# Changing an antibody Fv against a Caulobacter BrnT toxin

The target is a BrnT family toxin from Caulobacter. Its binding site spans helices, strands and loops, mixing hydrophobic patches with charged side chains.

Target sequence: MQFDVQFDPAKNQANIAKHGVSLERAPEMDIRAVLVDERHDYGEVRYRALGFIDGVAHCLVFTDRQGELRAISLRRAHQKEMKRYVSQANG

Starting Fv: VH: DVQLVESGGGLVQPGGSRKLSCAASGFTFSLSNMHWVRQAPEMGLEWVAYIGAFGVLTYYGDTVKGRFTISRDNPKNTLFLQMTSLRSEDTAMYYCARESLIPGVYLPYMAYWGQGTSVTVSS VL: NIMLTQSPSSLAVSAGERVTMSCKSTQSLYDDDFDVVWLAWYQQKPGQSPKLLIYWAKYRHSGVPDRFTGSGSGTDFTLTINSVQPEDLAVYYCHQSRSGYTFGGGTKLEIK

Predicted structure:
């Protein structure tokens, strides 16, 4: 079985409505940066990935549930977000 | 400890096929972009193929495009290279390599390499 | 189709000398979205797998001695070894990941 990133269909519909991007596109992402998302205590580890889909900067939030990767949100990213990652990685 | 162990090499006739494997341990394989890189005897490094962490995005070097297929099995922590239509110039040591994609520090560079598996294409 | 040209193809120096080697790309390796240069340097000692030395053109990977220095921007890059040691005998490769993935042809460093 080839593994796609898992997601909740209801959350995908919400993501499309809010961001205009389907979570189905998460596996297409050329990931160039990953951060642990510590903005809140989610009760699980969340990751924020920055990279490109079709050359357009995107931000993917996902979680790893015992080896099962689940997409939480996917949206276009600002240039500020991309540059901020490099500052944090070096800082 | 990060470990990458290649296998499946050996002697193959021109026009033949062979599937290489790379067993990964000591890191979260499903978060890592992976590469195959080869080195012909007495030659430099040649990048062969890339596969994204989620198994969908792939890129190939011009010399292997159309003949080689990179794939991965994330539950089994295994990377593959299916080689077909092999030629003598495909003779090389084949390395798998992991990008440094760990939380807190992301380096899209091949920070970890296996020791390689040798493929010889000879009549 | 970004190509990398390394020079010289080989050189020999005595231990303690300063060594500089060049890598030139056919296109800029600068990424405006991340504000980084997607160039790396790898070291391959005889009989061993390659080892990452330098990333983002100028940053040393963990465990790399501070005698190794990367510099340059855009299309012109340099690896400098400030006081060469006998264990630095290797071939050095530059590598770009801005668009596709490409190694340079390598610079072989020998110690007299």
């Amino acid at each position: 079985m080839q593994f796609d990133v898992q997601f909740d269909p209801a959350k995908n519909q919400a993501n499309i409505a809010k961001h205009g991007v389907s979570l189905e596109r998460a596996p297409e992402m050329d990931i160039r940066a990953v951060l642990v998302d510590e903005r809140h205590d989610y009760g699980e580890v969340r990751y924020r990935a920055l990279g490109f889909i079709d050359g357009v900067a995107h931000c993917l939030v996902f979680t790893d549930r015992q080896g099962e990767l689940r997409a939480i949100s996917l949206r276009r990213a600002h240039q500020k977000e991309m540059k901020r990652y490099v500052s944090q990685a070096n800082g | 400890d990060v470990q990458l162990v290649e296998s499946g090499g050996g002697l193959v006739q021109p026009g033949g096929s062979r599937k290489l494997s790379c067993a990964a341990s000591g890191f979260t394989f499903s978060l890592s972009n992976m590469h195959w890189v080869r080195q012909a005897p007495e030659m430099g490094l040649e990048w062969v193929a890339y596969i994204g962490a989620f198994g969908v995005l792939t890129y190939y070097g011009d010399t292997v495009k159309g003949r080689f297929t990179i794939s991965r099995d994330n539950p089994k922590n295994t990377l593959f290279l299916q080689m077909t239509s092999l030629r003598s110039e495909d003779t090389a040591m084949y390395y798998c390599a992991r990008e440094s994609l760990i939380p807190g520090v992301y380096l899209p560079y091949m920070a970890y390499w296996g020791q390689g598996t040798s493929v010889t294409v000879s009549s | 189709n970004i190509m990398l040209t390394q020079s010289p193809s080989s050189l020999a120096v005595s231990a303690g000398e300063r060594v500089t080697m060049s890598c030139k790309s056919t296109q800029s390796l600068y990424d405006d979205d991340f504000d980084v240069v997607w160039l790396a340097w790898y070291q391959q000692k005889p009989g061993q797998s390659p080892k990452l030395l330098i990333y983002w053109a100028k940053y040393r990977h963990s465990g790399v001695p501070d005698r190794f220095t990367g510099s340059g921007s855009g299309t012109d890059f340099t690896l400098t070894i400030n006081s060469v040691q006998p264990e630095d005998l290797a071939v050095y490769y530059c590598h770009q990941s801005r668009s596709g993935y490409t190694f340079g042809g390598g610079t072989k460093l020998e110690i007299k």

All complexes here are models, so structures and binding outcomes are predictions rather than measurements. Numbering is sequential along each chain. Binder residues carry VH or VL, and unprefixed residues are the target's. Each design is built on, and compared with, the best so far: the incumbent.

## VH P108T + VL S97T

The predicted summary for VH P108T + VL S97T: neutral. In CDR-H3, threonine rests against R32, which proline only grazes. VL T97 in CDR-L3 preserves the serine's hydrogen bond to R32, made through the binder's backbone. The starting design stays.

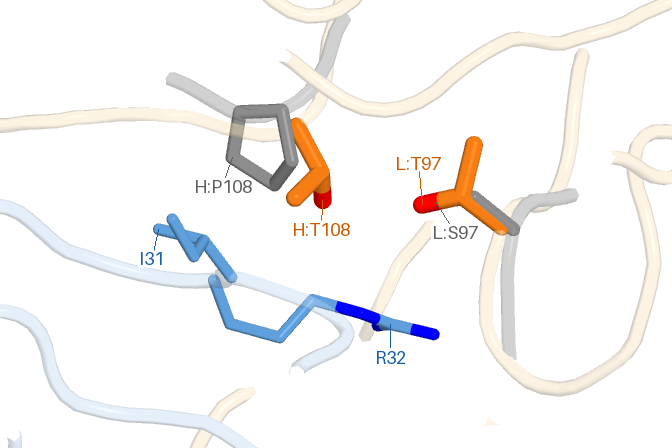
VH P108T + VL S97T near I31 and R32, with old side chains gray, new ones orange and target residues blue. Each close-up shows one of several predicted models, with close polar atoms joined by dashes; only those that persist from model to model count as bonds in the text.

## VH G104L

Were the binder to take on VH G104L, predicted binding would hold steady. This CDR-H3 glycine skims V34, whereas leucine reaches V36, and VH V105 gains a backbone hydrogen bond with V34. The extra contact brings no evident benefit, so glycine stays.

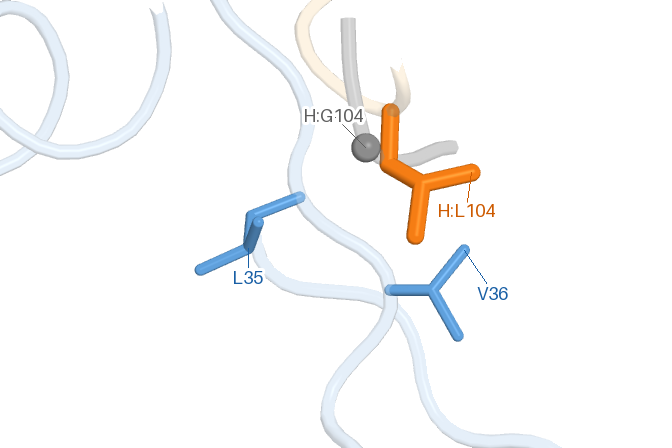
VH G104L beside L35 and V36.

## VH L101I + VL F34L

Think of VH L101I + VL F34L as neutral for modeled binding. Neither residue at VH 101 holds a steady contact. In CDR-L1, leucine keeps the phenylalanine's contacts with F52, M82 and V86 but gives up R32, A33 and L50. A new salt bridge from VH E99 to R32 may compensate. Neither change is kept.

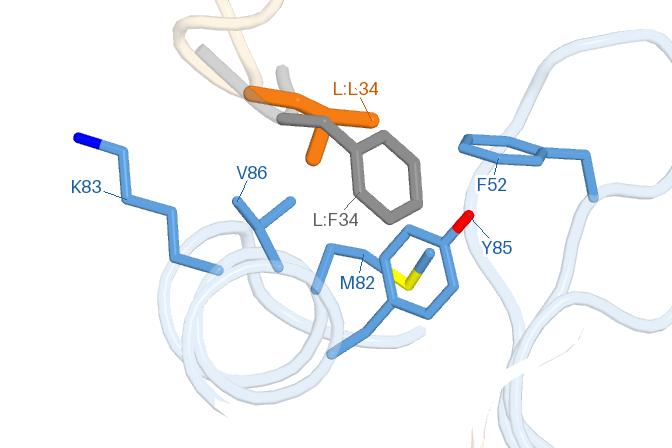
VL F34L near F52, M82 and V86, with the old binder overlaid on the new pose.

## VH N33Q + VH V56K

The VH N33Q + VH V56K mutant shows enhanced predicted binding and becomes the incumbent. Glutamine in CDR-H1 preserves the hydrogen bond to the I31 backbone. Lysine in CDR-H2 lies against P27, as valine does, and adds a salt bridge to E28. Charge pairing is a plausible explanation, but neither change is tested alone.

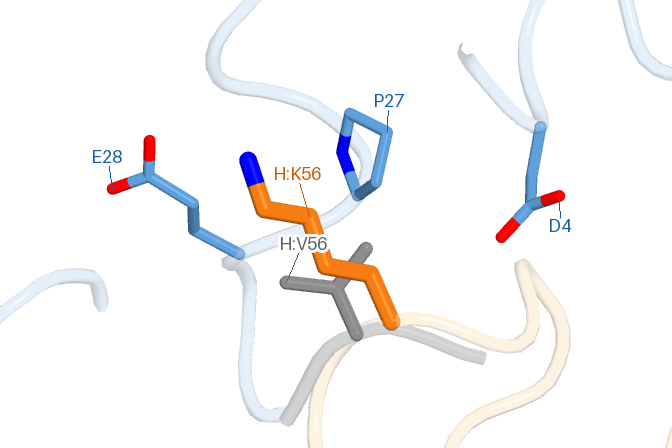
VH V56K with D4, P27 and E28.

## VH F54Q

Variant VH F54Q is predicted to lower affinity sharply and is dropped. The CDR-H2 phenylalanine sits among V5, A26, P27, L60 and L69. Glutamine retains V5 and L69 and finds F3, but loses the rest. A polar amide is probably a poor substitute for a ring in this hydrophobic pocket.

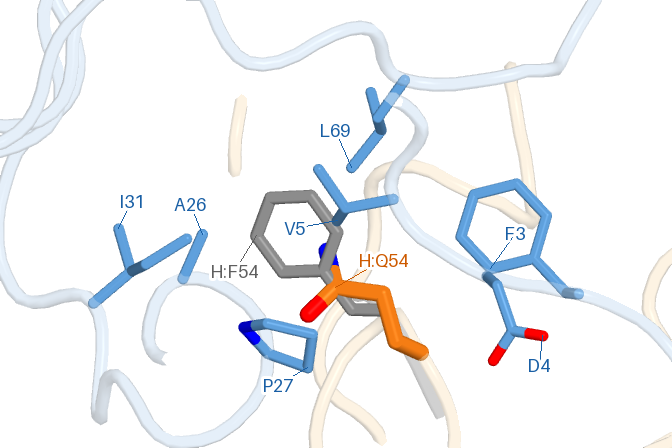
VH F54Q among F3, V5, A26, P27 and L69.

## VL F34E

For VL F34E, the predicted summary is a major setback. Phenylalanine covers a largely hydrophobic patch including L50, F52, M82 and V86, while the glutamate design yields no reliable binding pose. Burying a carboxylate there is likely costly, so the incumbent stands.

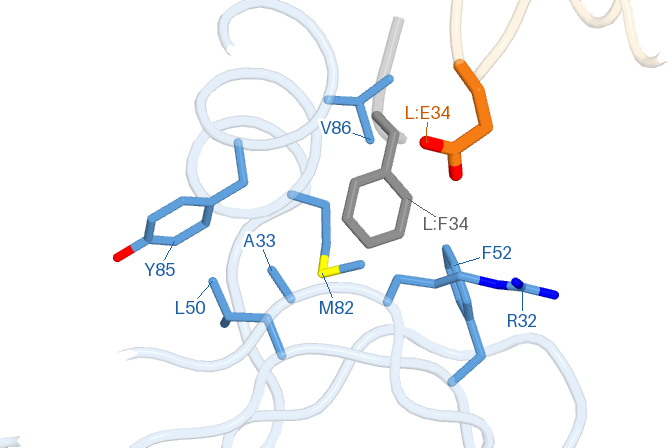
VL F34E with R32, L50, F52, M82 and V86.

## VH Y106L

With VH Y106L, binding would be expected to improve, and it is carried forward. The CDR-H3 tyrosine lies along R32, A33 and V34, its backbone hydrogen-bonded to Y85, yet leucine makes no stable contact in this model. VH L101 now meets I31 and VH P103 meets V34. The loop may settle better, but the contacts don't clearly explain the gain.

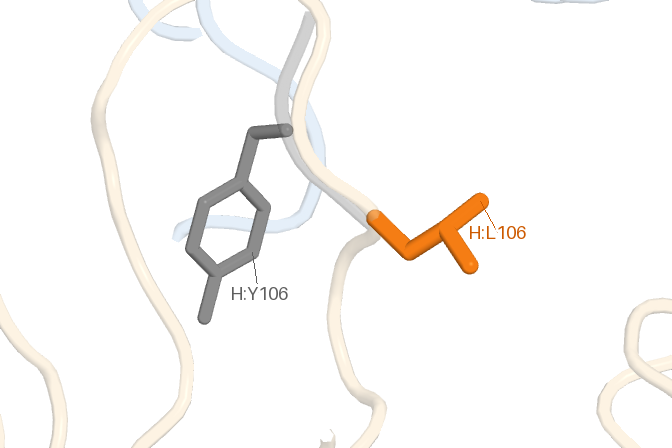
VH Y106L with the old binder overlaid on the new pose and no target residue close enough to draw.

## VL F34W

Think of VL F34W as a downgrade to predicted binding. Tryptophan keeps the phenylalanine's partners and adds A33 and Y85, while neighboring VL D33 loses F52. The larger ring may crowd the loop despite touching more of the target. Phenylalanine stays.

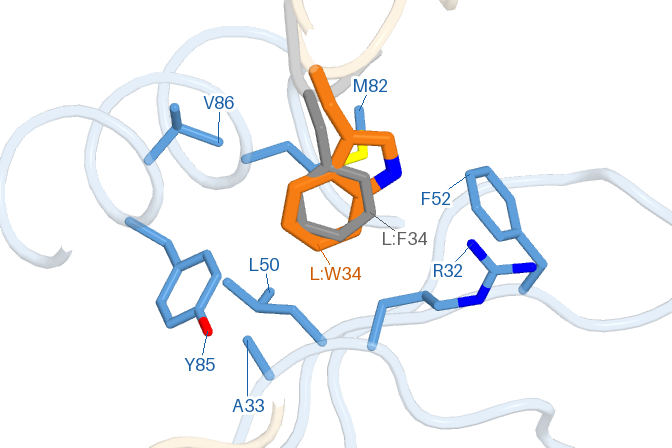
VL F34W against A33, L50, F52, M82 and Y85.

## VH A53I

The VH A53I mutant leaves modeled binding unchanged. Alanine in CDR-H2 just brushes L69, while isoleucine nestles against I31, F62 and L69. However, VH L101 and VH P103 lose hydrophobic contacts, possibly canceling the benefit. The change is not kept.

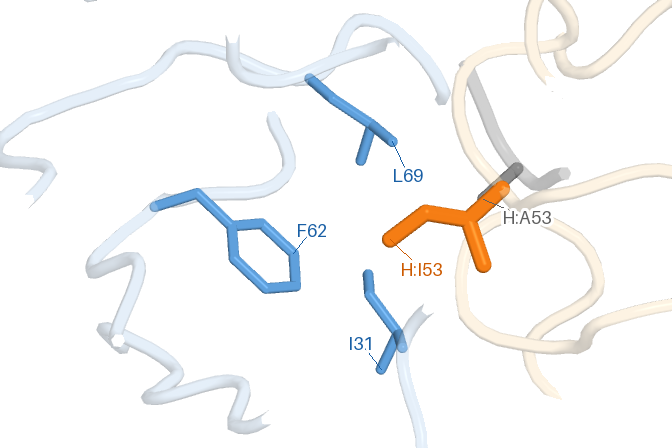
VH A53I with I31, F62 and L69.

## VL D32I

Variant VL D32I is predicted to preserve affinity. The CDR-L1 aspartate hydrogen-bonds to Q79 through its backbone, whereas isoleucine only skims Q79 and K83. That bond appears dispensable, though the incumbent keeps its aspartate.

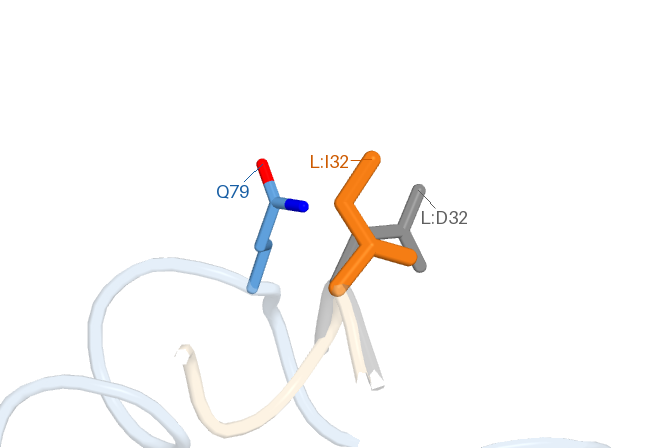
VL D32I next to Q79.

## VL F34E in the VH L106 background

The summary for VL F34E on this incumbent is again a large predicted setback. Glutamate loses R32 and L50, hardly reaches F52, M82 or V86, and the pose shifts. The patch again seems to reject a negative charge, and the change is discarded.

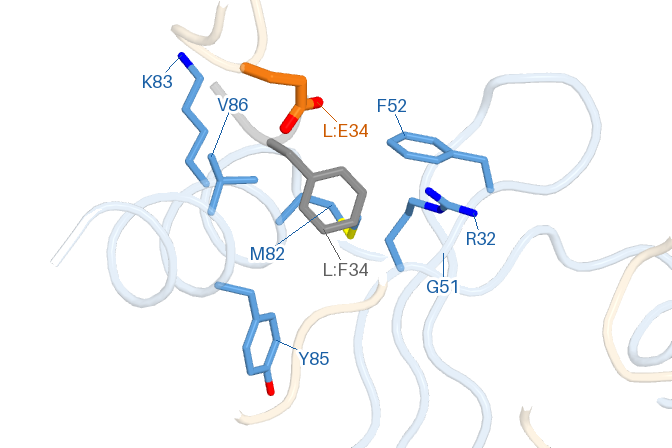
VL F34E near R32, F52, M82 and V86.

## VH G104Y + VL Y59W

Were the binder to adopt VH G104Y + VL Y59W, it would be predicted to bind less well. Tyrosine reaches V36, and tryptophan in CDR-L2 keeps the old contact with N90. CDR-H3 contacts reshuffle, with VH L101 and VH P103 leaving V34. Either bulky ring could be responsible, and both are dropped.

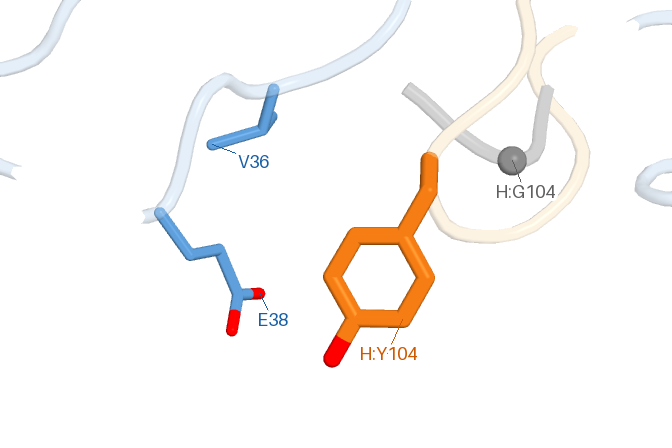
VH G104Y beside V36 and E38.

## VH L31I

Think of VH L31I as an upgrade to predicted binding, giving a new incumbent. This CDR-H1 side chain stays against Y47 and F62 but leaves D64. VH F54 gains F62 and VH Y59 hydrogen-bonds to D30, while VH Q33 trades its hydrogen bond to I31 for packing. The β-branched shape may seat neighboring residues better.

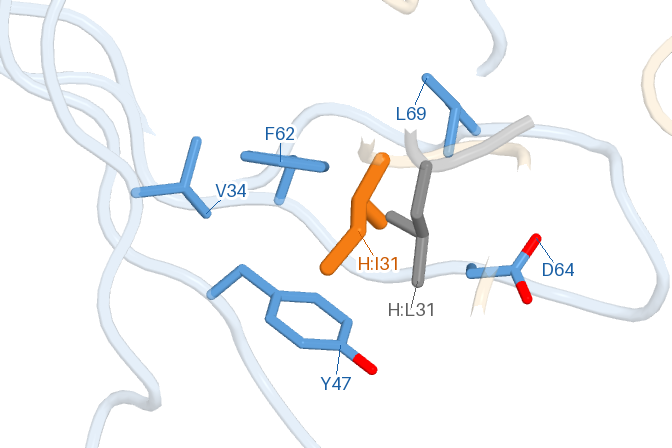
VH L31I with Y47, F62 and D64.

## VH L101D

In the VH L101D mutant, predicted binding is preserved. Leucine only grazes A89 here, and aspartate has no lasting partner. This CDR-H3 position seems peripheral enough to tolerate charge, but leucine stays.

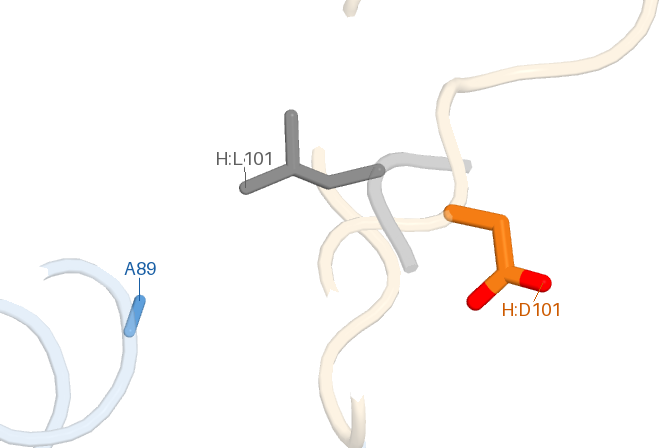
VH L101D near A89.

## VL F34I + VL Y59F

Variant VL F34I + VL Y59F comes out as affinity-lowering in the models and is dropped. Isoleucine touches M82 and V86 but loses R32, L50 and F52, while VL F59 still meets N90. Poorer coverage of the patch is the likelier cause, though the changes aren't separated.

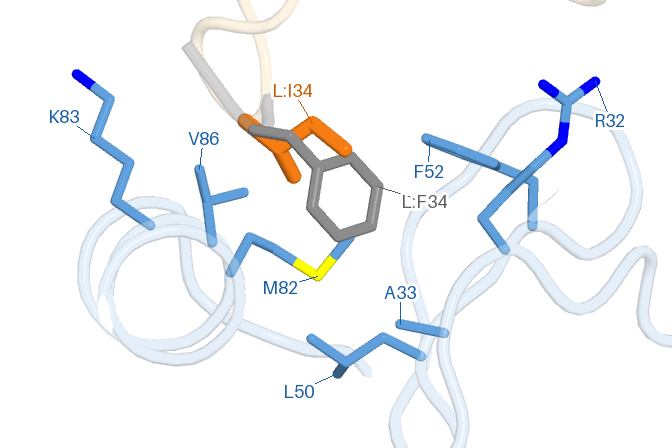
VL F34I with L50, F52, M82 and V86.

## VH F54L

The predicted summary for VH F54L: a severe setback, so phenylalanine stays. Leucine retains V5, A26, P27 and L69 and adds I31, but loses L60 and F62. Together with the glutamine result, this suggests the pocket needs the ring's reach and shape as well as hydrophobicity.

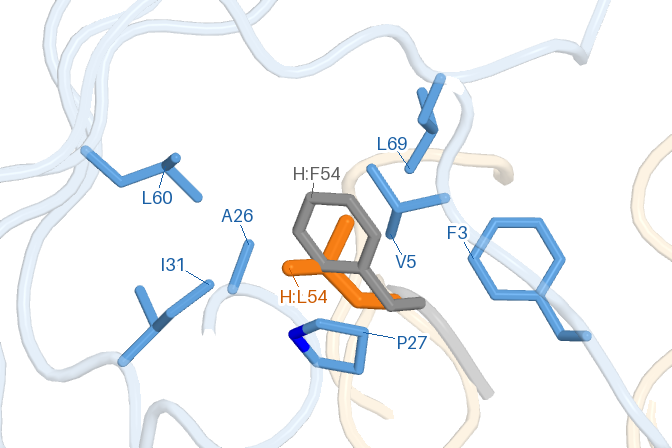
VH F54L among V5, A26, P27, L60 and L69.

## VH F54L + VL D32E

With VH F54L + VL D32E, the expected result would be a large loss of binding. Leucine again misses L60 and F62. Glutamate keeps the backbone hydrogen bond to Q79 but loses the side-chain one. VH F54L alone is enough for a large drop, and neither change is kept.

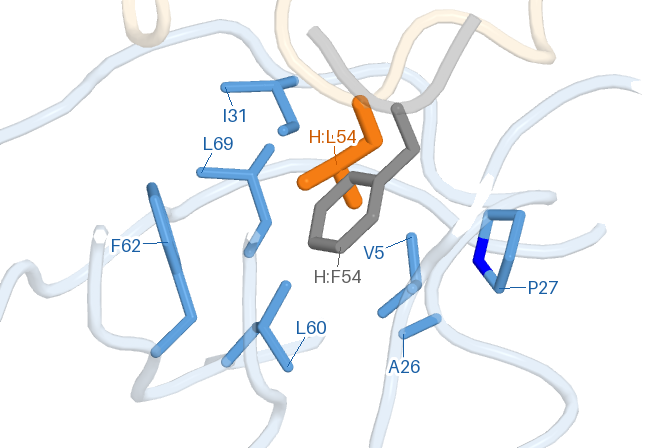
VH F54L with I31, L60, F62 and L69.

## VH Y50I

Think of VH Y50I as a predicted downgrade. The CDR-H2 tyrosine only brushes D30 and I31, and isoleucine has no steady contact. Yet VH F54 loses F62 and VH Y59 loses its bond to D30, suggesting that the ring supports its neighbors. The incumbent stands.

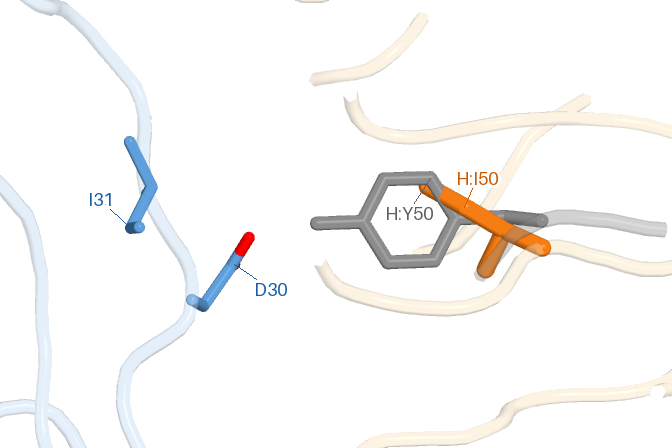
VH Y50I near D30 and I31.

## The resulting Fv

The best design carries VH L31I + VH N33Q + VH V56K + VH Y106L. It is predicted to bind far better than the start, with a confidently modeled interface.

Final Fv: VH: DVQLVESGGGLVQPGGSRKLSCAASGFTFSISQMHWVRQAPEMGLEWVAYIGAFGKLTYYGDTVKGRFTISRDNPKNTLFLQMTSLRSEDTAMYYCARESLIPGVLLPYMAYWGQGTSVTVSS VL: NIMLTQSPSSLAVSAGERVTMSCKSTQSLYDDDFDVVWLAWYQQKPGQSPKLLIYWAKYRHSGVPDRFTGSGSGTDFTLTINSVQPEDLAVYYCHQSRSGYTFGGGTKLEIK

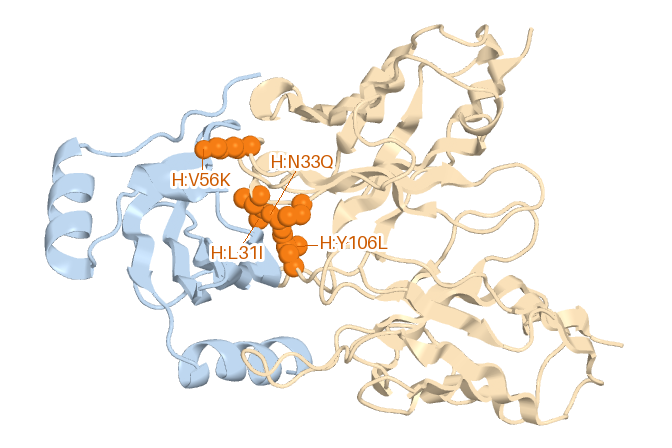
The whole final complex, with the target pale blue, the binder pale orange and side chains that differ from the start as orange spheres.

## What this target wants

The predictions favor phenylalanine at two anchors: VH 54, in the pocket lined by V5, A26, P27, L60, F62 and L69, and VL 34, against R32, L50, F52 and M82. They disfavor glutamine or leucine at VH 54, and glutamate or tryptophan at VL 34. Smaller aliphatics at VL 34 are uncertain, having been tried only in pairs.

Around the anchors, the models favor isoleucine at VH 31 against Y47 and F62, tyrosine at VH 50, and VH Q33 together with VH K56, although the lysine's salt bridge to E28 is absent from the final model. Leucine is preferred to tyrosine at VH 106, where the final CDR-H3 backbone hydrogen-bonds to V34, V36 and Y85. VH 101 and VL 32 look tolerant, while extra bulk at VH 53 or VH 104 brings no predicted gain.